Interviewer: The starting design is a nanobody against a TumE family toxin-antitoxin protein from Thermodesulfobacteriales.

Target: MFYKLVKQFESIIKEYKIKDYVKFGTAQKLIAEIKFIDDSVLYIKEYIFTDGRRKYAFHWQNKKGQMIIRWDNSPHHSYLKTFPHHKHLGGEIQESKEIYLPEIFNFIYKRISNLKNGAET

Nanobody: QVQLVESGGGLVQAGGSLRLSCAASRRLSDILAMAWFRQAPGKEREFVAKIFVVVGITTYGDSVKGRFTISRDNAEYLVYLQMDSLKPEDTAVYYCAARLPGSTSGDGDYFDYWGQGTQVTVSS

Here is the predicted structure of the unmutated complex.
Amino acid sequence: MFYKLVKQFESIIKEYKIKDYVKFGTAQKLIAEIKFIDDSVLYIKEYIFTDGRRKYAFHWQNKKGQMIIRWDNSPHHSYLKTFPHHKHLGGEIQESKEIYLPEIFNFIYKRISNLKNGAET
Amino acid sequence: QVQLVESGGGLVQAGGSLRLSCAASRRLSDILAMAWFRQAPGKEREFVAKIFVVVGITTYGDSVKGRFTISRDNAEYLVYLQMDSLKPEDTAVYYCAARLPGSTSGDGDYFDYWGQGTQVTVSS
């Protein structure tokens, strides 16, 4: 559940919005955004289909609106070993295994905590 | 700092079932992921199953897909491994492992805390 994950990482979260959430049997849709204590924002799109396939995009940007990192599985990069899963980092497309929201939150948590500017960790 | 204690190992006939338990010294809501690994004599440690304990997302090693199920209890202190359709090649010491949020030890499937293991022996 998204709310449980937000609670698990509440020490770095300033606010969040759920823009759309639909659950129908095993299928679900989540569109949300989270503002962190350093004013960075994570934009979340995740679709889970009835067959268990996932379509997702997780876009993390700084307070100036510049992309820090994006993970998605759009099928545009068939040359990657991890196809369709990939990440956008440093202006490049890189390999990424299929990734889940707990890992995204943990990645962001580590980056914010490494700033050592008062985040409770 | 997490202490992990496995239980439920033992001897079982091929085709049988066994359920392992892992007790954690922290609430599961304080843990990012828990996993089971196994090691047979003379072999390297093998990933078996993982659960992101708060959201319940699970992944499995190819050799156990469809036969093993990882789960957590409502008390949030226990993680289980239900092992069905057991084969002699499942014979191993099974280890519980945990990763906390914000750990700097490794990325991906790296785990910071390990139990002492429990023996599972599957006789033919």

How does it sit?

Designer: The structures and binding effects are all computed, not measured. Numbering is sequential along each chain, without an antibody scheme. In the binder's CDR2, Phe52 and Ile57 cover target Tyr100 and Pro102, while Val54 and Val55 meet the target helix bearing Lys4, Leu5 and Gln8. CDR1 reaches target Gln8, Pro102 and Asn106. In CDR3, Gly102 hydrogen-bonds to target Asn106, and Asp107 and Asp109 form salt bridges with target Lys110 and Lys97.

Interviewer: What comes of the first round, p.Ser29Asp + p.Val54Ala + p.Leu100Gly + p.Asp109Tyr?

Designer: It ranks far worse, and cannot be placed reliably. Alanine shortens a side chain lying against target Lys4 and Gln8, and tyrosine removes the charge paired with target Lys97, but no mutation can be blamed individually.

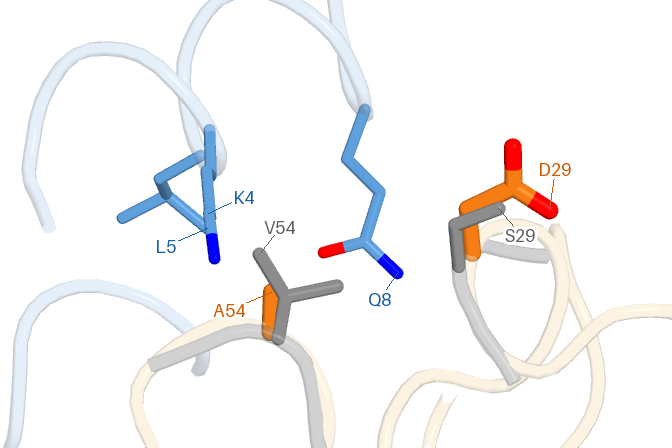
Mutations p.Val54Ala + p.Ser29Asp are overlaid on the earlier pose near target Lys4, Leu5 and Gln8, with old side chains gray, new ones orange and target residues blue. Dashes in these pictures mark polar contacts in a single prediction; the text goes by what most predictions agree on, which may be fewer bonds.

Interviewer: And p.Ser29Ala + p.Asp30Asn + p.Phe52Gln + p.Ile57Met?

Designer: Computed binding goes down sharply, leaving the pose uncertain. Losing the aromatic ring over target Tyr100, Pro102 and Glu103 is a plausible cause, though three other changes accompany it.

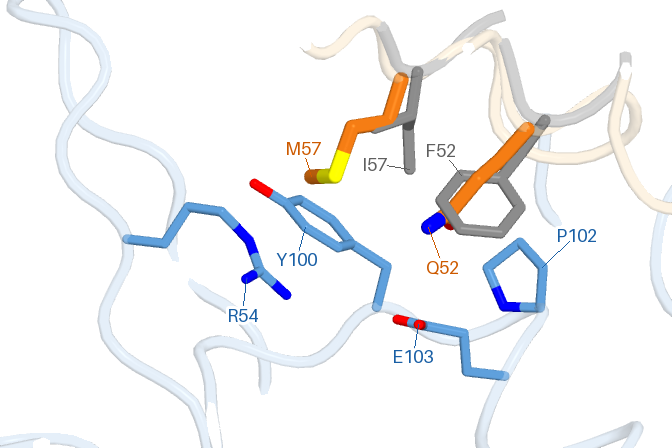
Mutations p.Ile57Met + p.Phe52Gln are overlaid on the earlier pose near target Tyr100, Pro102 and Glu103.

Interviewer: What about p.Pro101Asp, in CDR3?

Designer: It ranks worse. Proline grazes target Gln8, Phe9, Asn106 and Tyr109. The variant has no dependable placement, but a charge may be costly to bury in this partly aromatic patch.

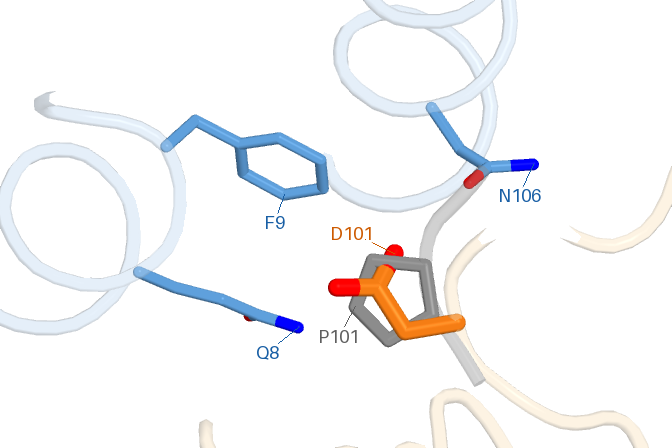
Mutation p.Pro101Asp appears with target Gln8, Phe9 and Asn106.

Interviewer: And p.Thr104Gly, in the same loop?

Designer: That is a predicted gain, and becomes the best design so far. Threonine makes no lasting contact, whereas glycine's backbone hydrogen-bonds to target Lys110. Glycine's flexibility may let the loop turn toward that partner.

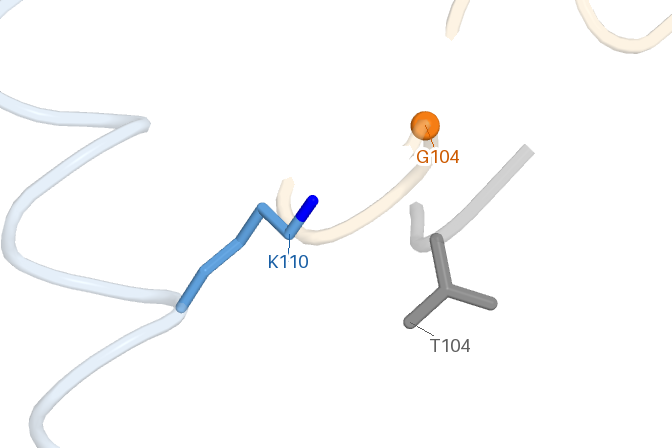
Mutation p.Thr104Gly appears with target Lys110.

Interviewer: Building on that, how does p.Ser29Asn + p.Ile31Arg + p.Val54Ile + p.Pro101Glu fare?

Designer: It underperforms badly in silico, with no trustworthy pose. All four original residues lie near target Gln8, which hydrogen-bonds to binder Ile31's backbone. An acid at binder position 101 is again suspect, but is not isolated here.

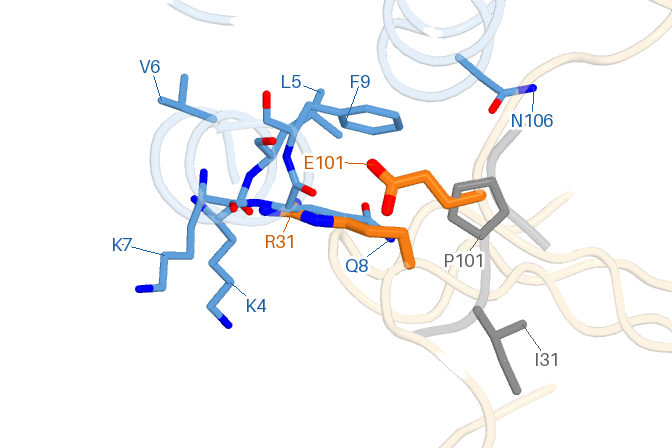
Mutations p.Pro101Glu + p.Ile31Arg are overlaid on the earlier pose near target Lys4, Gln8, Phe9 and Asn106.

Interviewer: What does p.Gly106Arg do?

Designer: It ranks about the same, so glycine stays. This CDR3 position loses a faint contact with target Lys110, and the arginine finds no steady partner. Binder Arg99 also ends up near that like-charged lysine.

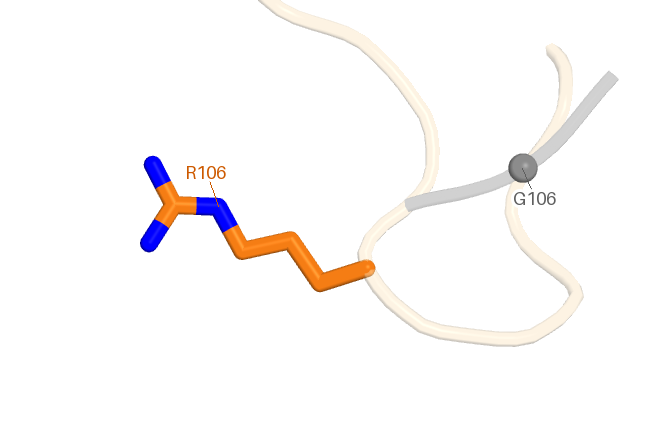
Mutation p.Gly106Arg is shown with the old binder overlaid on the new pose and no target residue close enough to draw.

Interviewer: And p.Leu32Ile, in CDR1?

Designer: Computed binding holds level, and leucine stays. Isoleucine keeps contact with target Phe9 and Asn106 but loses Pro102, suggesting some tolerance in hydrophobic shape.

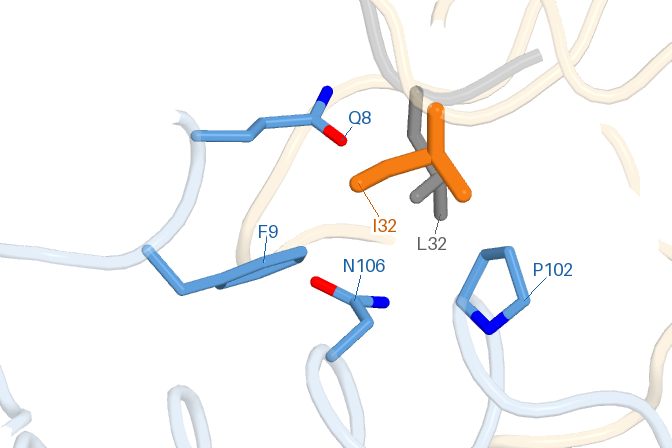
Mutation p.Leu32Ile appears with target Phe9, Pro102 and Asn106.

Interviewer: How about p.Arg99Gln + p.Ser103Val + p.Ser105Arg + p.Asp107Pro?

Designer: There is no clear predicted change, and none is kept. Three of these CDR3 residues only skim the target. Binder Asp107 by now pairs with target Lys87, and proline removes that salt bridge, so it may be dispensable, or its loss offset.

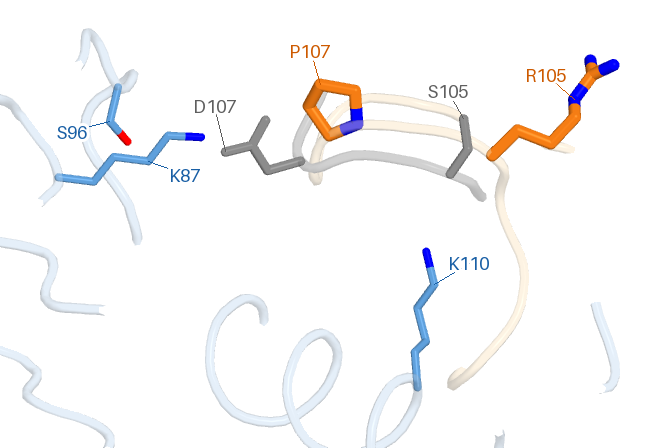
Mutations p.Asp107Pro + p.Ser105Arg appear with target Lys87, Ser96 and Lys110.

Interviewer: What happens with p.Pro101Val?

Designer: It is predicted to bind better and is carried forward. Where proline only brushes the surface, valine nestles against target Gln8, Phe9 and Tyr109. Given the loss with aspartate, this patch seems to prefer a nonpolar side chain that fills it. Elsewhere, binder Asp107 gains contacts with target Trp71 and Ile99, while binder Asp109 comes near the like-charged target Glu103.

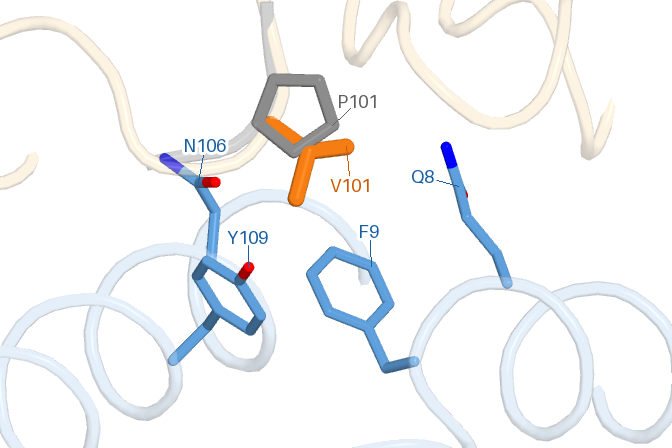
Mutation p.Pro101Val appears with target Gln8, Phe9, Asn106 and Tyr109.

Interviewer: And p.Asp107Ile?

Designer: It ranks level with the best design so far and is set aside. Aspartate's hydrogen bond to target Trp71 and salt bridge to Lys87 give way to hydrophobic contact with target Trp71 and Phe107, with Ile99 still covered. The exchange may simply balance.

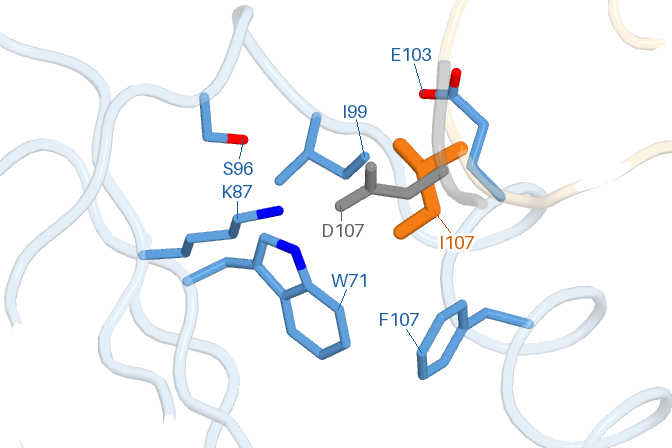
Mutation p.Asp107Ile appears with target Trp71, Lys87, Ile99 and Phe107.

Interviewer: What about p.Val55Met, in CDR2?

Designer: Computed binding hardly moves, so valine remains. Methionine keeps target Met1 and Leu5 and adds Pro102. Losses elsewhere, including a salt bridge between binder Lys50 and target Glu103, may cancel the extra reach.

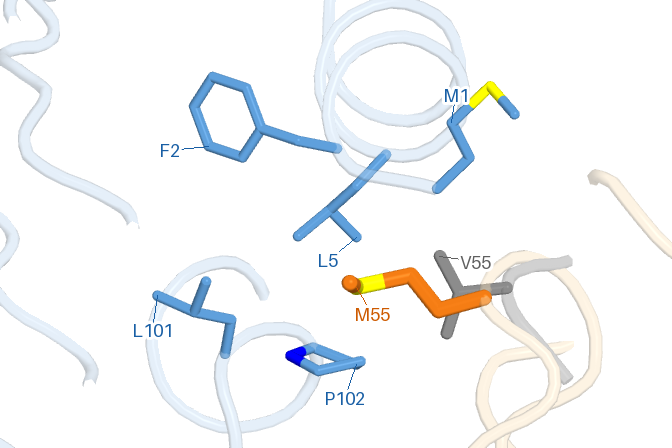
Mutation p.Val55Met appears with target Met1, Leu5 and Pro102.

Interviewer: And next door, p.Val54Tyr?

Designer: It ranks about the same and is not kept. Both side chains rest on target Lys4 and Gln8, so the ring finds no new partner. Binder Val55 merely trades target Met1 for Lys4.

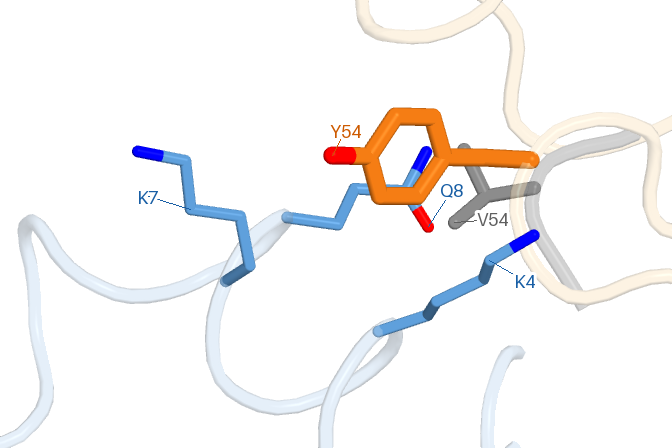
Mutation p.Val54Tyr appears with target Lys4, Lys7 and Gln8.

Interviewer: How does p.Ser29Gly + p.Ile57Glu + p.Ser103Thr + p.Gly106Ser do?

Designer: It is a large predicted loss, with no convincing placement. Binder Ile57 lies against target Met1, Tyr100 and Pro102, while the other three make only glancing contacts. Charge on that hydrophobic surface is a likely, though unproven, culprit.

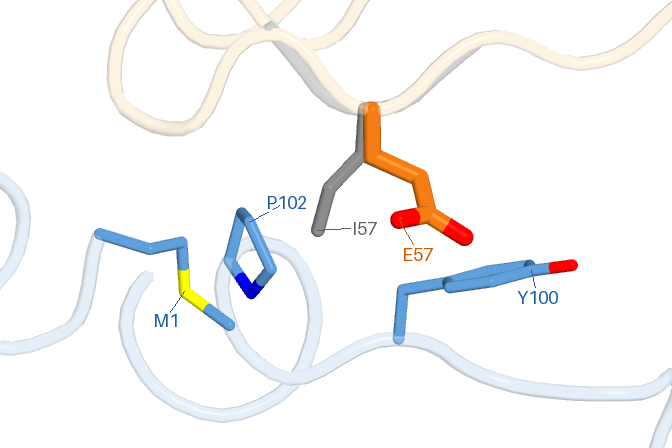
Mutation p.Ile57Glu is overlaid on the earlier pose near target Met1, Tyr100 and Pro102.

Interviewer: And p.Ile57Leu + p.Thr59Ile + p.Arg99Asn + p.Asp109Tyr?

Designer: This round outperforms the best design so far in silico, and all four are kept. Binder Leu57 retains target Met1 and Tyr100 but loses Pro102, and binder Ile59 offers Tyr100 a greasier partner than threonine. Binder Asn99 gives up a faint contact with target Asn106. Binder Tyr109 leans on target Lys97, replacing an acid near target Glu103.

Better hydrophobic contact and less repulsion may outweigh binder Asp107's lost polar bonds, but credit cannot be divided. The same p.Asp109Tyr features in the first round's loss, so a losing group does not condemn each member.

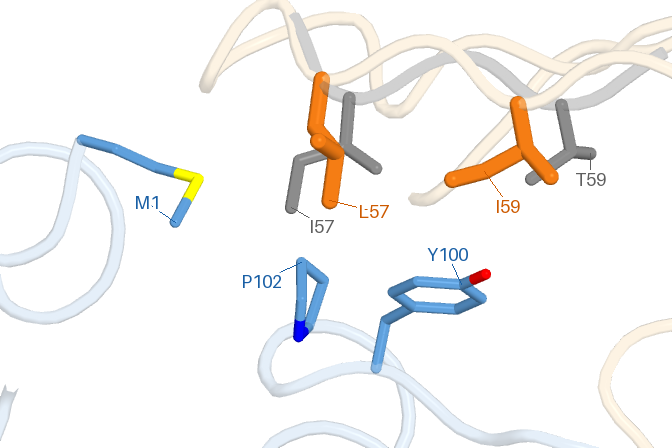
Mutations p.Ile57Leu + p.Thr59Ile appear with target Met1, Tyr100 and Pro102.

Interviewer: What about p.Phe52Leu + p.Val54Asn + p.Val55Asn + p.Ile59Met?

Designer: It ranks far worse, and its pose is unresolved. CDR2 loses its ring over target Tyr100 and Pro102, and polar amides replace the valines against target Met1, Lys4, Leu5 and Gln8. Either change could undermine the hydrophobic contact.

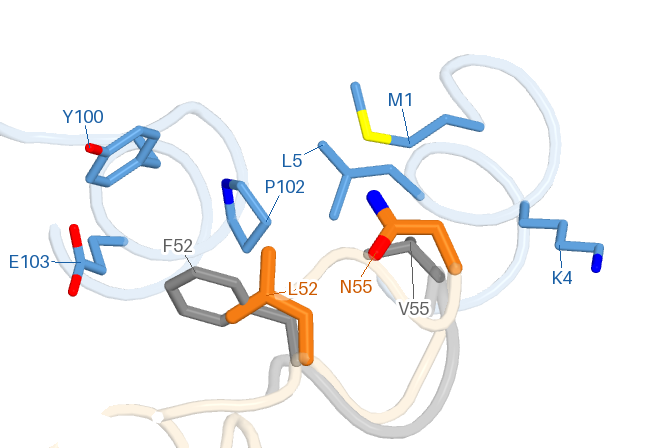
Mutations p.Phe52Leu + p.Val55Asn are overlaid on the earlier pose near target Met1, Leu5, Tyr100 and Pro102.

Interviewer: And p.Gly102Asp, in CDR3?

Designer: Computed binding goes down. Backbone hydrogen bonds from binder positions 102 and 103 to target Asn106 disappear, as does binder Leu32's contact with target Phe9. Aspartate only grazes target Tyr109. Its bulk or charge probably displaces the loop.

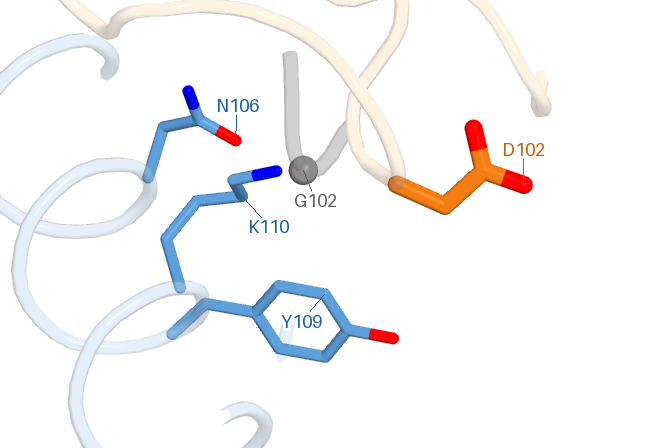
Mutation p.Gly102Asp appears with target Asn106, Tyr109 and Lys110.

Interviewer: Which design comes out best overall?

Designer: The one carrying p.Ile57Leu + p.Thr59Ile + p.Arg99Asn + p.Pro101Val + p.Thr104Gly + p.Asp109Tyr. It ranks far better than the start, with a confidently predicted interface.

Its sequence: QVQLVESGGGLVQAGGSLRLSCAASRRLSDILAMAWFRQAPGKEREFVAKIFVVVGLTIYGDSVKGRFTISRDNAEYLVYLQMDSLKPEDTAVYYCAANLVGSGSGDGYYFDYWGQGTQVTVSS

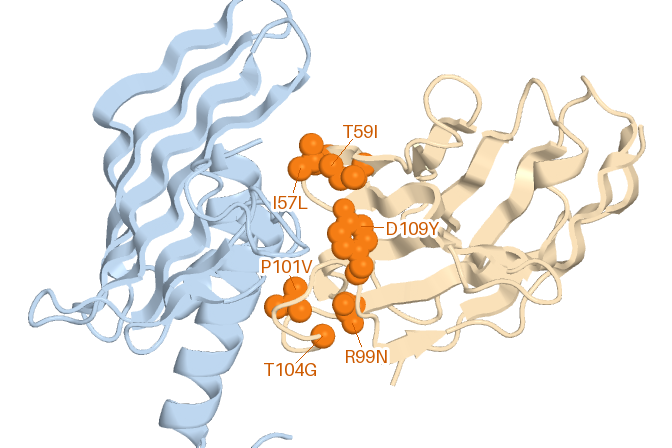
The whole final complex shows the target in pale blue and the binder in pale orange, with changed side chains as orange spheres.

Interviewer: So what does this target want from a binder?

Designer: The predictions favor nonpolar cover of two patches. Binder Phe52, Val55, Leu57 and Ile59 cover the one around target Met1, Leu5, Tyr100 and Pro102, while binder Leu32 and Val101 cover the one around target Phe9.

They also favor a close-fitting CDR3, with Gly102, Ser103 and Gly104 offering backbone hydrogen bonds to target Asn106 and Lys110. Around these, binder Ile31 hydrogen-bonds to target Gln8, binder Lys50 pairs with target Glu103, and binder Tyr109 rests on target Lys97.

Extra bulk at binder positions 54, 55 and 106 brings no predicted gain. The predictions argue against aspartate at 101 or 102 and, less certainly because those mutations come in groups, against losing the ring at 52 or making CDR2's hydrophobic face polar or charged.